Redesigning a minibinder against a bacterial 4a-hydroxytetrahydrobiopterin dehydratase

The target is a bacterial 4a-hydroxytetrahydrobiopterin dehydratase, an enzyme of pterin cofactor recycling, and the sequence used may be one domain of it. The binder is an 85-residue minibinder.

Target sequence: MATPDKDALRSFLMSDSVWELDAQDNTLVRTFVFRTYKEGVTFANKVTEIAEEQNHHPQIIIDWGSVTIKTTTHDEGNTITDKDVQIAQAIDAL

Starting binder: QPVYRFFGKGLNALSRDEDLKRRQVRVRREYIDAYVEALGSAASARRVAALQQELWDVDEALARKIAPPGYRVYRDGNLVIAEPA

Computed backbone of the complex, before any changes:
């Protein structure tokens, strides 16, 4: 299974991006806050467009006033790969 | 009465407690470094878990410094919640 470039992963996690590492499930996690539930759903739909373009599908959790995105690569035991960093960066650009 | 939902890096920007802010940065760096070195292997799992817990404790302490008097602070998933007691 491909592992990430360790320097690239560390650099991303230390950057101005607010994605956080959850070592318990090997995920990159970010919560986005919205004024309304419908705004969150609209955002989630944009995330699904990126997921289809990159053929990499994060978990999307829609709550009242927030959307949490969790990404990992499920191949062979769930690890963070360059695909997770790439989709996190694309989501940051929305 | 508002409920506040914080994430860790956001707490650093909001706090005026310089000692806690420096600790958060240091512990977060150590946590990331430990994880990346091991890259999910069992060899460092206890150290990584301990650093994660320390980071969570610092985040909650930062939130208590920001929260209005009388609010309770607790973790809910990847968010720190501050709400009226």
């Amino acid at each position: 299974m491909a592992t990430p470039d360790k320097d690239a992963l560390r650099s991303f996690l230390m950057s101005d991006s607010v994605w956080e590492l959850d070592a318990q499930d090997n995920t990159l996690v970010r919560t986005f806050v919205f004024r309304t539930y419908k705004e969150g759903v609209t955002f989630a739909n944009k995330v699904t467009e990126i997921a289809e373009e990159q053929n990499h599908h994060p978990q999307i959790i829609i709550d009242w006033g927030s959307v949490t995105i969790k990404t990992t690569t499920h191949d062979e035991g769930n690890t963070i790969t360059d695909k997770d960093v790439q989709i996190a960066q694309a989501i940051d650009a929305l | 009465q508002p409920v506040y939902r914080f994430f860790g890096k956001g707490l650093n920007a909001l706090s005026r407690d310089e000692d806690l802010k420096r600790r958060q940065v240091r512990v977060r760096r150590e946590y990331i470094d430990a994880y990346v070195e091991a890259l999910g292997s069992a060899a460092s799992a206890r150290r990584v878990a301990a650093l994660q817990q320390e980071l969570w404790d610092v985040d909650e302490a930062l939130a208590r410094k920001i929260a209005p008097p009388g609010y309770r602070v607790y973790r809910d998933g990847n968010l720190v919640i501050a709400e009226p007691a």

The site on the target takes in a helix running through Lys6, Leu9, Arg10, Leu13 and Met14, and a loop from Ser15 to Val18. It continues across strands carrying Glu20 to Asp22 and Val29 to Val33, with Ala23, Gln24, Asn26 and Ile80 also contributing.

All structures and binding effects here are predictions from computer-generated interfaces, not measurements. Each round makes one change to the binder's running best, which at first is the starting design.

Round 1. Incorporating R28K is predicted to leave affinity about the same. In the binder's second helix, Arg28 only grazes the target's Met14, and lysine similarly grazes Leu13. The change keeps a long, positive side chain at a position with little contact, which may be why it matters little. Arg28 stays.

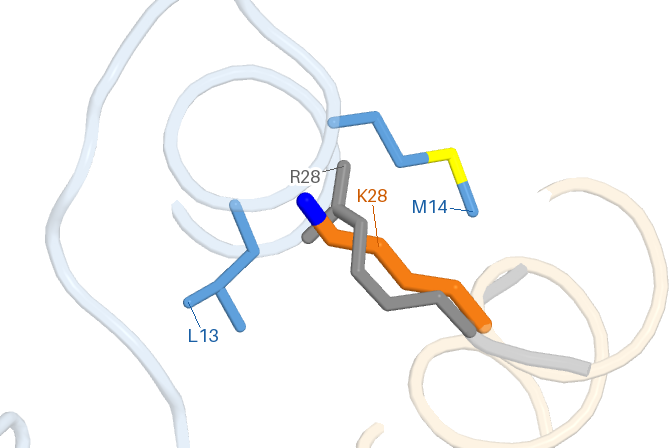
R28K beside the target's Leu13 and Met14, with the old side chain gray, the new one orange and target residues blue. Dashes in these pictures mark polar contacts in a single prediction; the text counts only contacts that most of the models share.

Round 2. If the binder is edited by Y35V, it is expected to bind far less strongly. Tyr35, also in the second helix, lies against the target's Leu21, Ala23 and Ile80 and hydrogen-bonds to Asn26. Valine keeps only the Leu21 contact. It is probably too short to fill this hydrophobic patch, and it has no hydroxyl to offer Asn26. Tyr35 is retained.

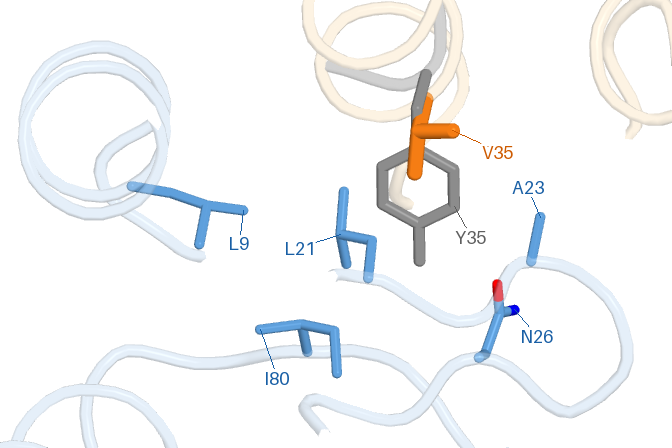
Y35V with the target's Leu9, Leu21, Ala23, Asn26 and Ile80.

Round 3. Swap in I32L and the second helix makes for a weaker binder in the prediction. Ile32 nestles against Arg10, Leu13 and Met14 on the target's helix. Leucine holds on to Leu13 and Met14 but trades Arg10 for Leu21. The two side chains are equal in size and similarly hydrophobic, so the position of the branch seems to matter. Ile32 stays.

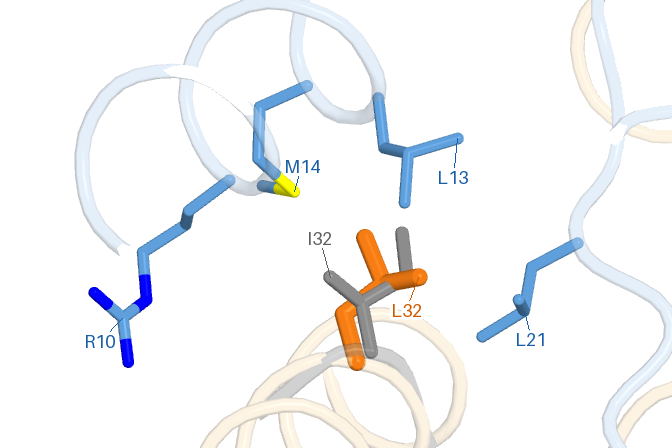
I32L among the target's Arg10, Leu13, Met14 and Leu21.

Round 4. With G8K, the binder is predicted to bind less avidly. Gly8, in the first helix, makes a backbone hydrogen bond to the target's Glu20, which lysine replaces with side-chain packing. The binder's neighboring Lys9 gains a salt bridge to the target's Asp16 but loses its hydrogen bonds to the backbone of Leu13, Ser15 and Ser17. The added bulk may dislodge Lys9, and the change is dropped.

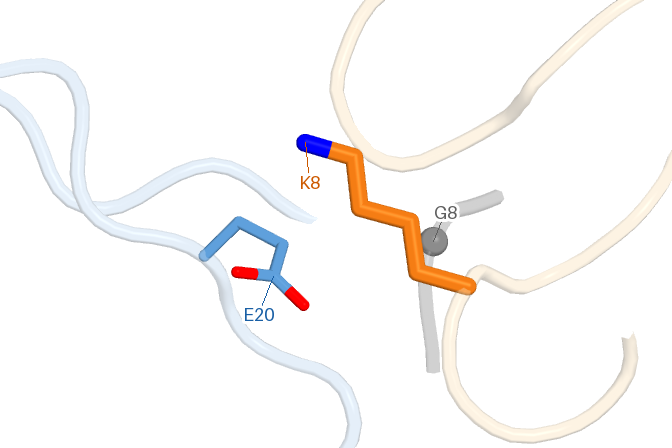
G8K next to the target's Glu20.

Round 5. Once R5Y is introduced, modelled binding is neither tighter nor weaker. Arg5, in the first strand, skims the target's Val33 and the stretch from Trp64 to Ser66, while tyrosine skims only Val33. Neither engages firmly, so the ring appears to find little to exploit at this edge. Arg5 remains.

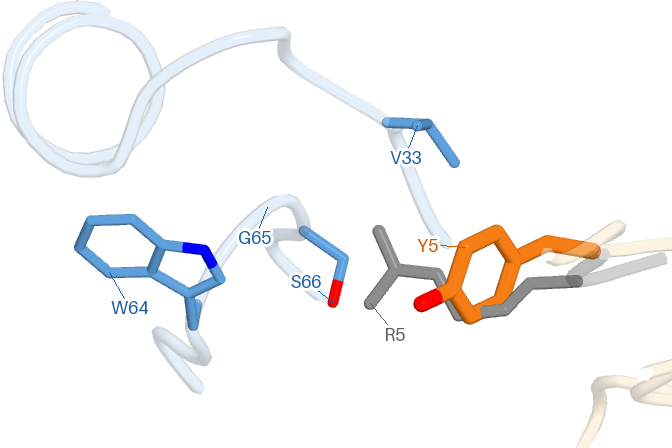
R5Y near the target's Val33, Trp64, Gly65 and Ser66.

Round 6. Incorporating N78D is predicted to boost affinity. Asn78, in a binder loop, touches the target's Val29 and hydrogen-bonds to Thr31. Aspartate keeps both, adds a hydrogen bond to the Thr31 backbone, and fits against Glu20, Arg30 and Thr31. A carboxylate is a strong hydrogen-bond acceptor, and its closer fit to the strand plausibly outweighs the loss of the binder's Gly8 bond to Glu20. This design becomes the running best.

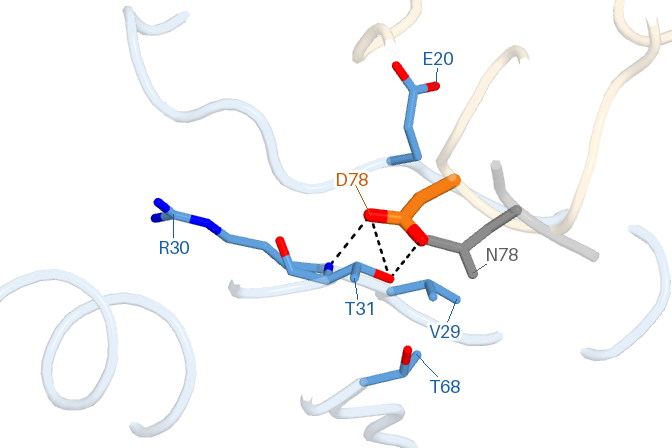
N78D with the target's Glu20, Val29, Arg30, Thr31 and Thr68.

Round 7. If the binder is edited by V48W, its computed binding is far weaker. Val48, in the third helix, has only a faint contact with the target's Ala23. Tryptophan presses against Ala23, but the binder's Gln52 loses its hydrogen bonds to the target's Asp22 and Gln24. The large ring probably crowds this corner and displaces useful polar contacts. Val48 is kept.

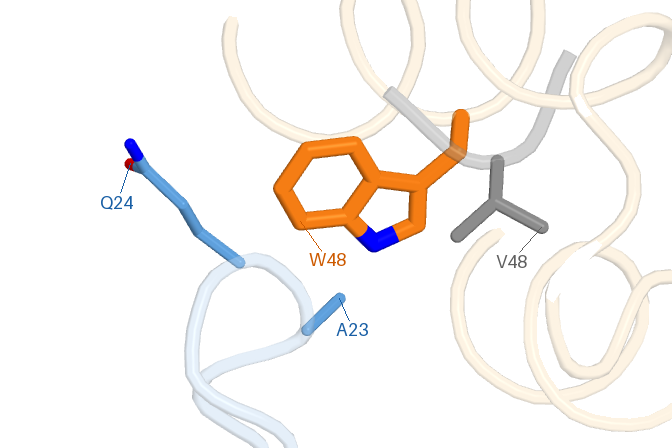
V48W beside the target's Ala23 and Gln24.

Round 8. Swap in R29L and the design is expected to bind much like the running best. Arg29, in the second helix, rests on the target's Met14, and leucine does likewise. The contact presumably relies on the hydrocarbon part of arginine, which leucine can mimic without the charge. With no clear gain, Arg29 stays.

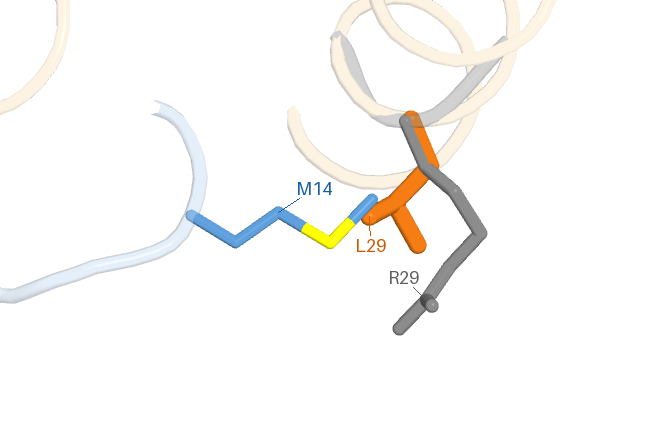
R29L against the target's Met14.

Round 9. With D33A, the binder is predicted to hold the target less avidly. Asp33, in the second helix, forms a salt bridge with the target's Arg10, whereas alanine makes no lasting contact. The loss of that charge pair is the likeliest cause, although the binder's Lys9 also lets go of the target's Leu13 backbone. Asp33 is retained.

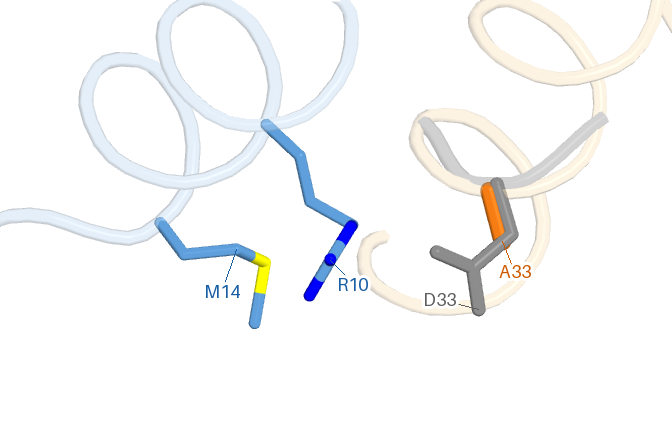
D33A near the target's Arg10 and Met14.

Round 10. Once E37R is introduced, predicted affinity is essentially unchanged. Glu37, late in the second helix, brushes the target's Lys6 and Arg10, and arginine brushes only Lys6. Reversing a charge near positive residues might seem costly, but glutamate makes no salt bridge here, so there is apparently little to lose. Glu37 stays.

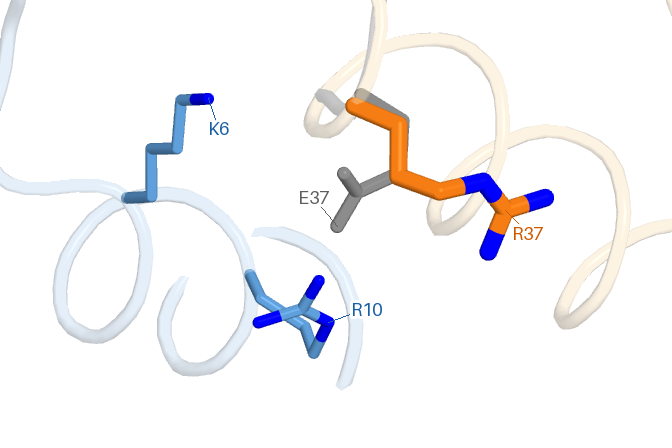
E37R near the target's Lys6 and Arg10.

Round 11. Incorporating D78L is expected to reduce affinity. Leucine in this loop touches the target's Asp22 and Val29 but gives up aspartate's hydrogen bonds to Thr31 and its fit against Glu20 and Arg30. A nonpolar side chain cannot accept hydrogen bonds, which suggests that packing alone serves this spot poorly. Asp78 is kept.

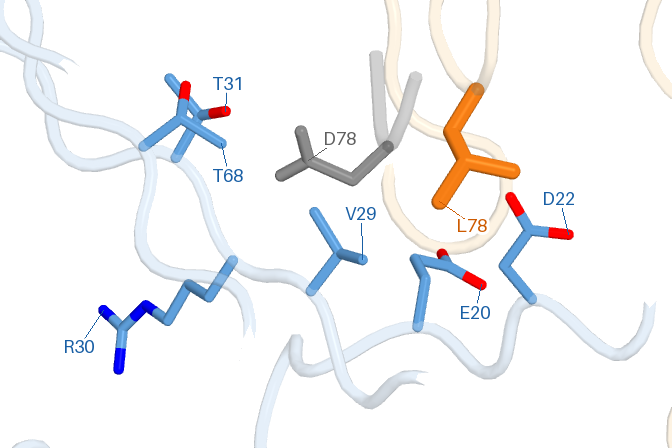
D78L with the target's Glu20, Asp22, Val29, Arg30, Thr31 and Thr68.

Round 12. If the binder is edited by Y35R, it is predicted to bind far less strongly. Arginine still reaches the target's Leu21 and Ala23 and hydrogen-bonds to the Asp22 backbone, but tyrosine's contacts with Leu9, Ile80 and Asn26 vanish. The binder's Tyr31 also loses part of its hold on the target's Leu21 and Ala23. Together with the valine result, this suggests that neither length nor hydrophobicity alone replaces the hydroxyl-tipped ring. Tyr35 stays.

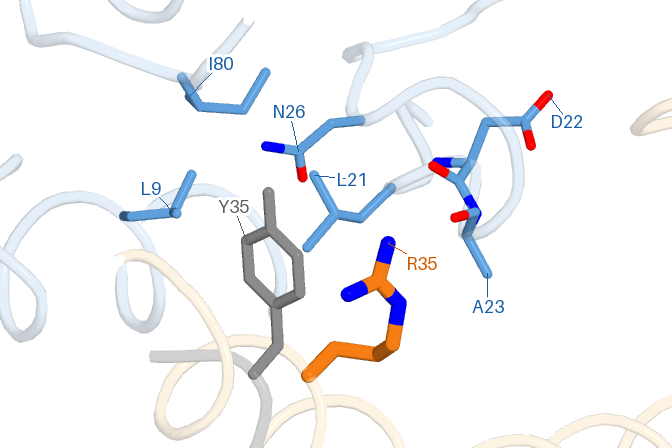
Y35R with the target's Leu9, Leu21, Asp22, Ala23, Asn26 and Ile80.

Round 13. Swap in W56L and the design ends up a much weaker binder in the model. Trp56, in the third helix, only just meets the target's Gln24, and leucine has no stable contact. So slight a loss does not explain the result. The binder's Gln52 also loses its bond to Gln24, and its Asp78 sits near the target's like-charged Asp22, so tryptophan may support the binder's shape or placement. It is retained.

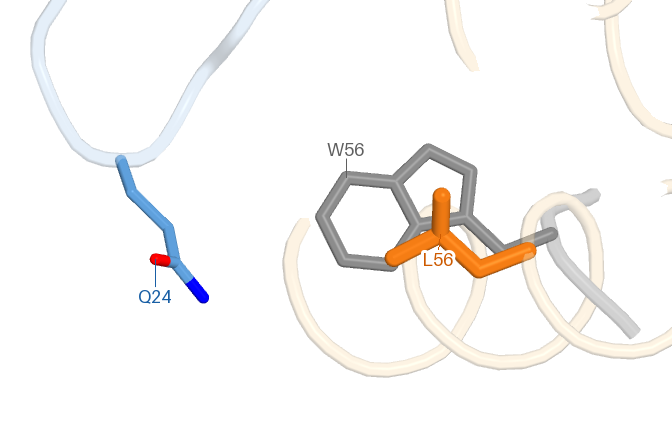
W56L near the target's Gln24.

Round 14. With L79E, the binder is expected to bind less avidly. Leu79, in the third strand, leans on the target's Thr31, which glutamate scarcely reaches. The binder's adjacent Asp78 also slips off the target's Arg30. A charged side chain is probably a poor substitute for this compact nonpolar contact, and Leu79 stays.

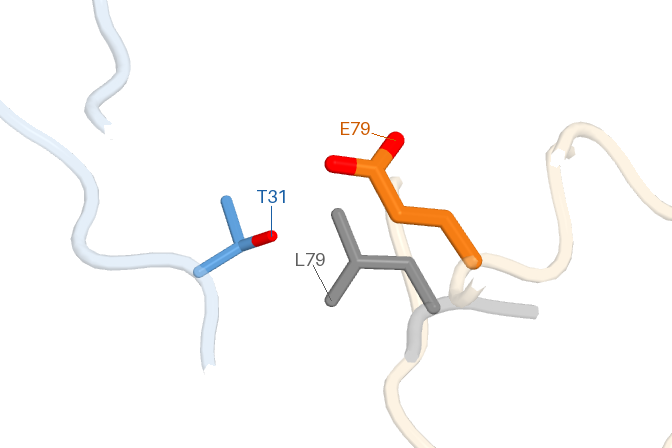
L79E beside the target's Thr31.

Round 15. Once K9D is introduced, the design becomes a weaker binder by prediction. Lys9, in the first helix, hydrogen-bonds to the backbone of the target's Leu13, Ser15 and Ser17, where carbonyl oxygens suit its positive tip. Aspartate cannot donate such bonds. It makes a backbone hydrogen bond to the target's Glu20 but also brings like charges together there, and both the lost bonds and the repulsion probably hurt. Lys9 is kept.

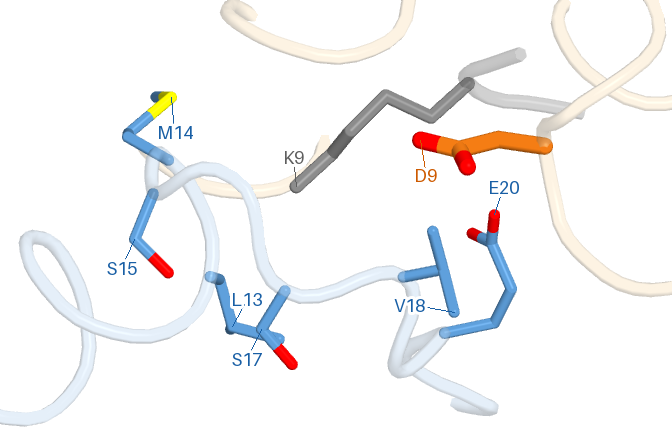
K9D with the target's Leu13, Met14, Ser15, Ser17, Val18 and Glu20.

Round 16. Incorporating L79R is predicted to lower affinity. Arginine leaves the target's Thr31 and forms a salt bridge with Asp63, while the binder's Asp78 again loses contact with the target's Arg30. The new charge pair apparently does not repay the lost packing. Leu79 remains.

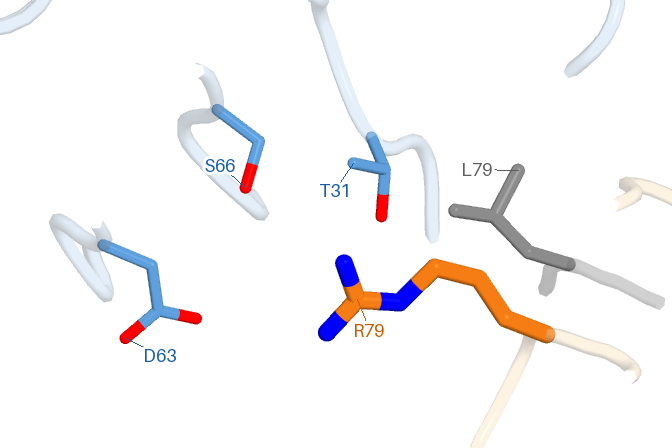
L79R with the target's Thr31, Asp63 and Ser66.

Round 17. If the binder is edited by F7S, it is expected to bind more strongly. Phe7, in the loop before the first helix, sits against the target's Val18, which serine hardly contacts. However, the binder's Lys9 now settles against Val18, and its Arg5 against the target's Val33. Removing the ring may let these neighbors approach more closely. This design, which also carries N78D, becomes the running best.

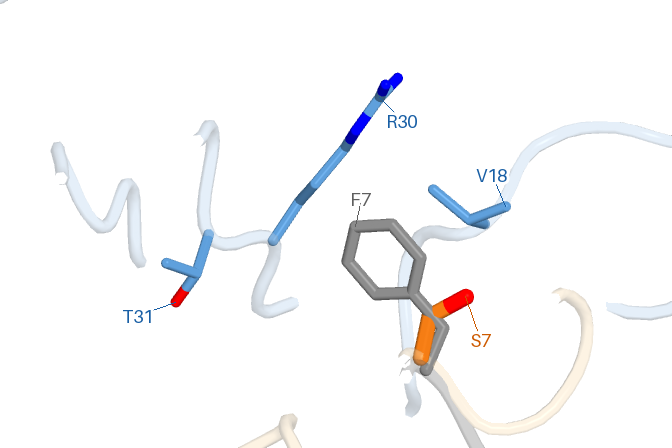
F7S near the target's Val18, Arg30 and Thr31.

Round 18. Swap in D78H and predicted binding weakens. Histidine keeps the contact with the target's Val29 and a hydrogen bond to Thr31, much as asparagine did, but loses the bond to the Thr31 backbone and the fit against Glu20 and Arg30. The binder's Arg5 and Lys9 also lose their new packing. Polarity alone seems insufficient, with the small carboxylate fitting best of the side chains tried. Asp78 stays.

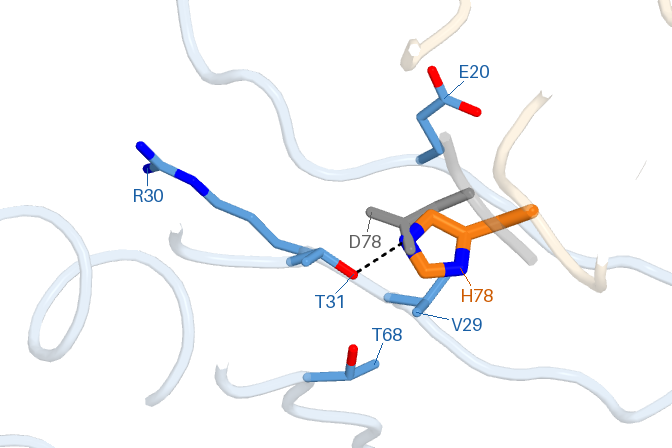
D78H with the target's Glu20, Val29, Arg30, Thr31 and Thr68.

Round 19. With L79Y, the binder is predicted to bind far less avidly. Tyrosine keeps leucine's contact with the target's Thr31 and even adds a hydrogen bond to its backbone. Yet the binder's Asp78 no longer lies snugly against Thr31, and its Arg5 and Lys9 lose their packing with the target's Val33 and Val18. The larger ring may push these neighbors out of place. Leu79 is retained.

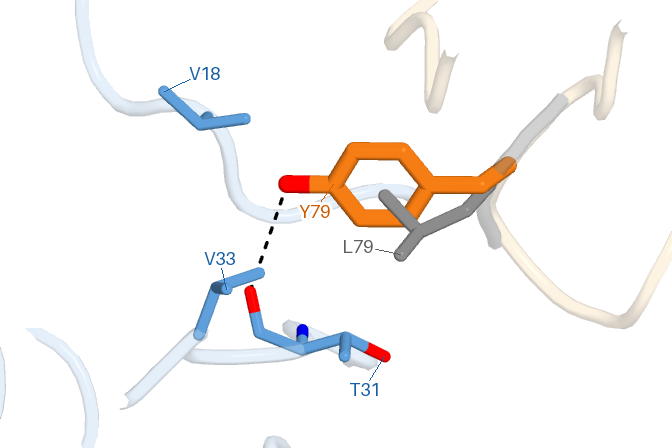
L79Y with the target's Val18, Thr31 and Val33.

The best design overall carries N78D and F7S. It is predicted to bind better than the starting design, and its interface is modelled with confidence.

Final binder: QPVYRFSGKGLNALSRDEDLKRRQVRVRREYIDAYVEALGSAASARRVAALQQELWDVDEALARKIAPPGYRVYRDGDLVIAEPA

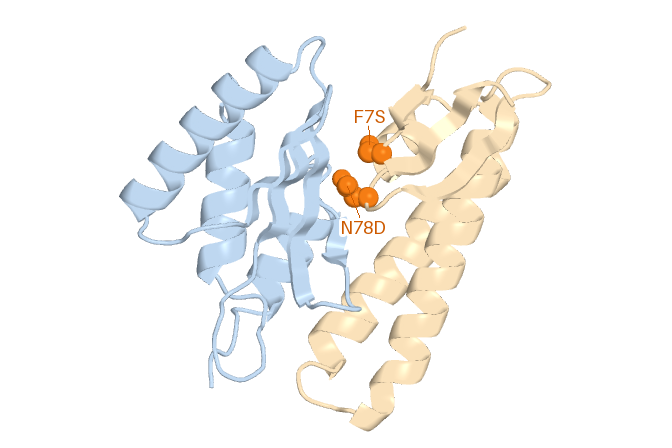
The final complex, with the target pale blue, the binder pale orange and the side chains changed from the start as orange spheres.

The predictions favor a binder whose second helix covers the target's hydrophobic patch with well-fitted side chains. That means tyrosine at 35 for the target's Leu21, Ala23, Ile80 and Asn26, isoleucine at 32 for Leu13 and Met14, and aspartate at 33 to pair with Arg10. The binder's Tyr31, Val36 and Leu39 extend this surface, though they were never varied.

Around that core, the predictions favor lysine at 9 for the target's backbone near Ser15, with small residues, serine and glycine, at 7 and 8. At the target's Thr31, they favor a small, charged hydrogen-bond acceptor at 78 beside a leucine at 79. Keeping Trp56 and leaving Gln52 free to reach the target's Asp22 and Gln24 also appear useful. Binder positions 5, 28, 29 and 37 each tolerate the one alternative tried.

The changes to avoid are added bulk at 8, 48 or 79, either charge at 79, a negative charge at 9, and loss of the aromatic ring at 35 or 56. In these models, a new hydrogen bond or salt bridge is a poor bargain when it disturbs the contacts around it.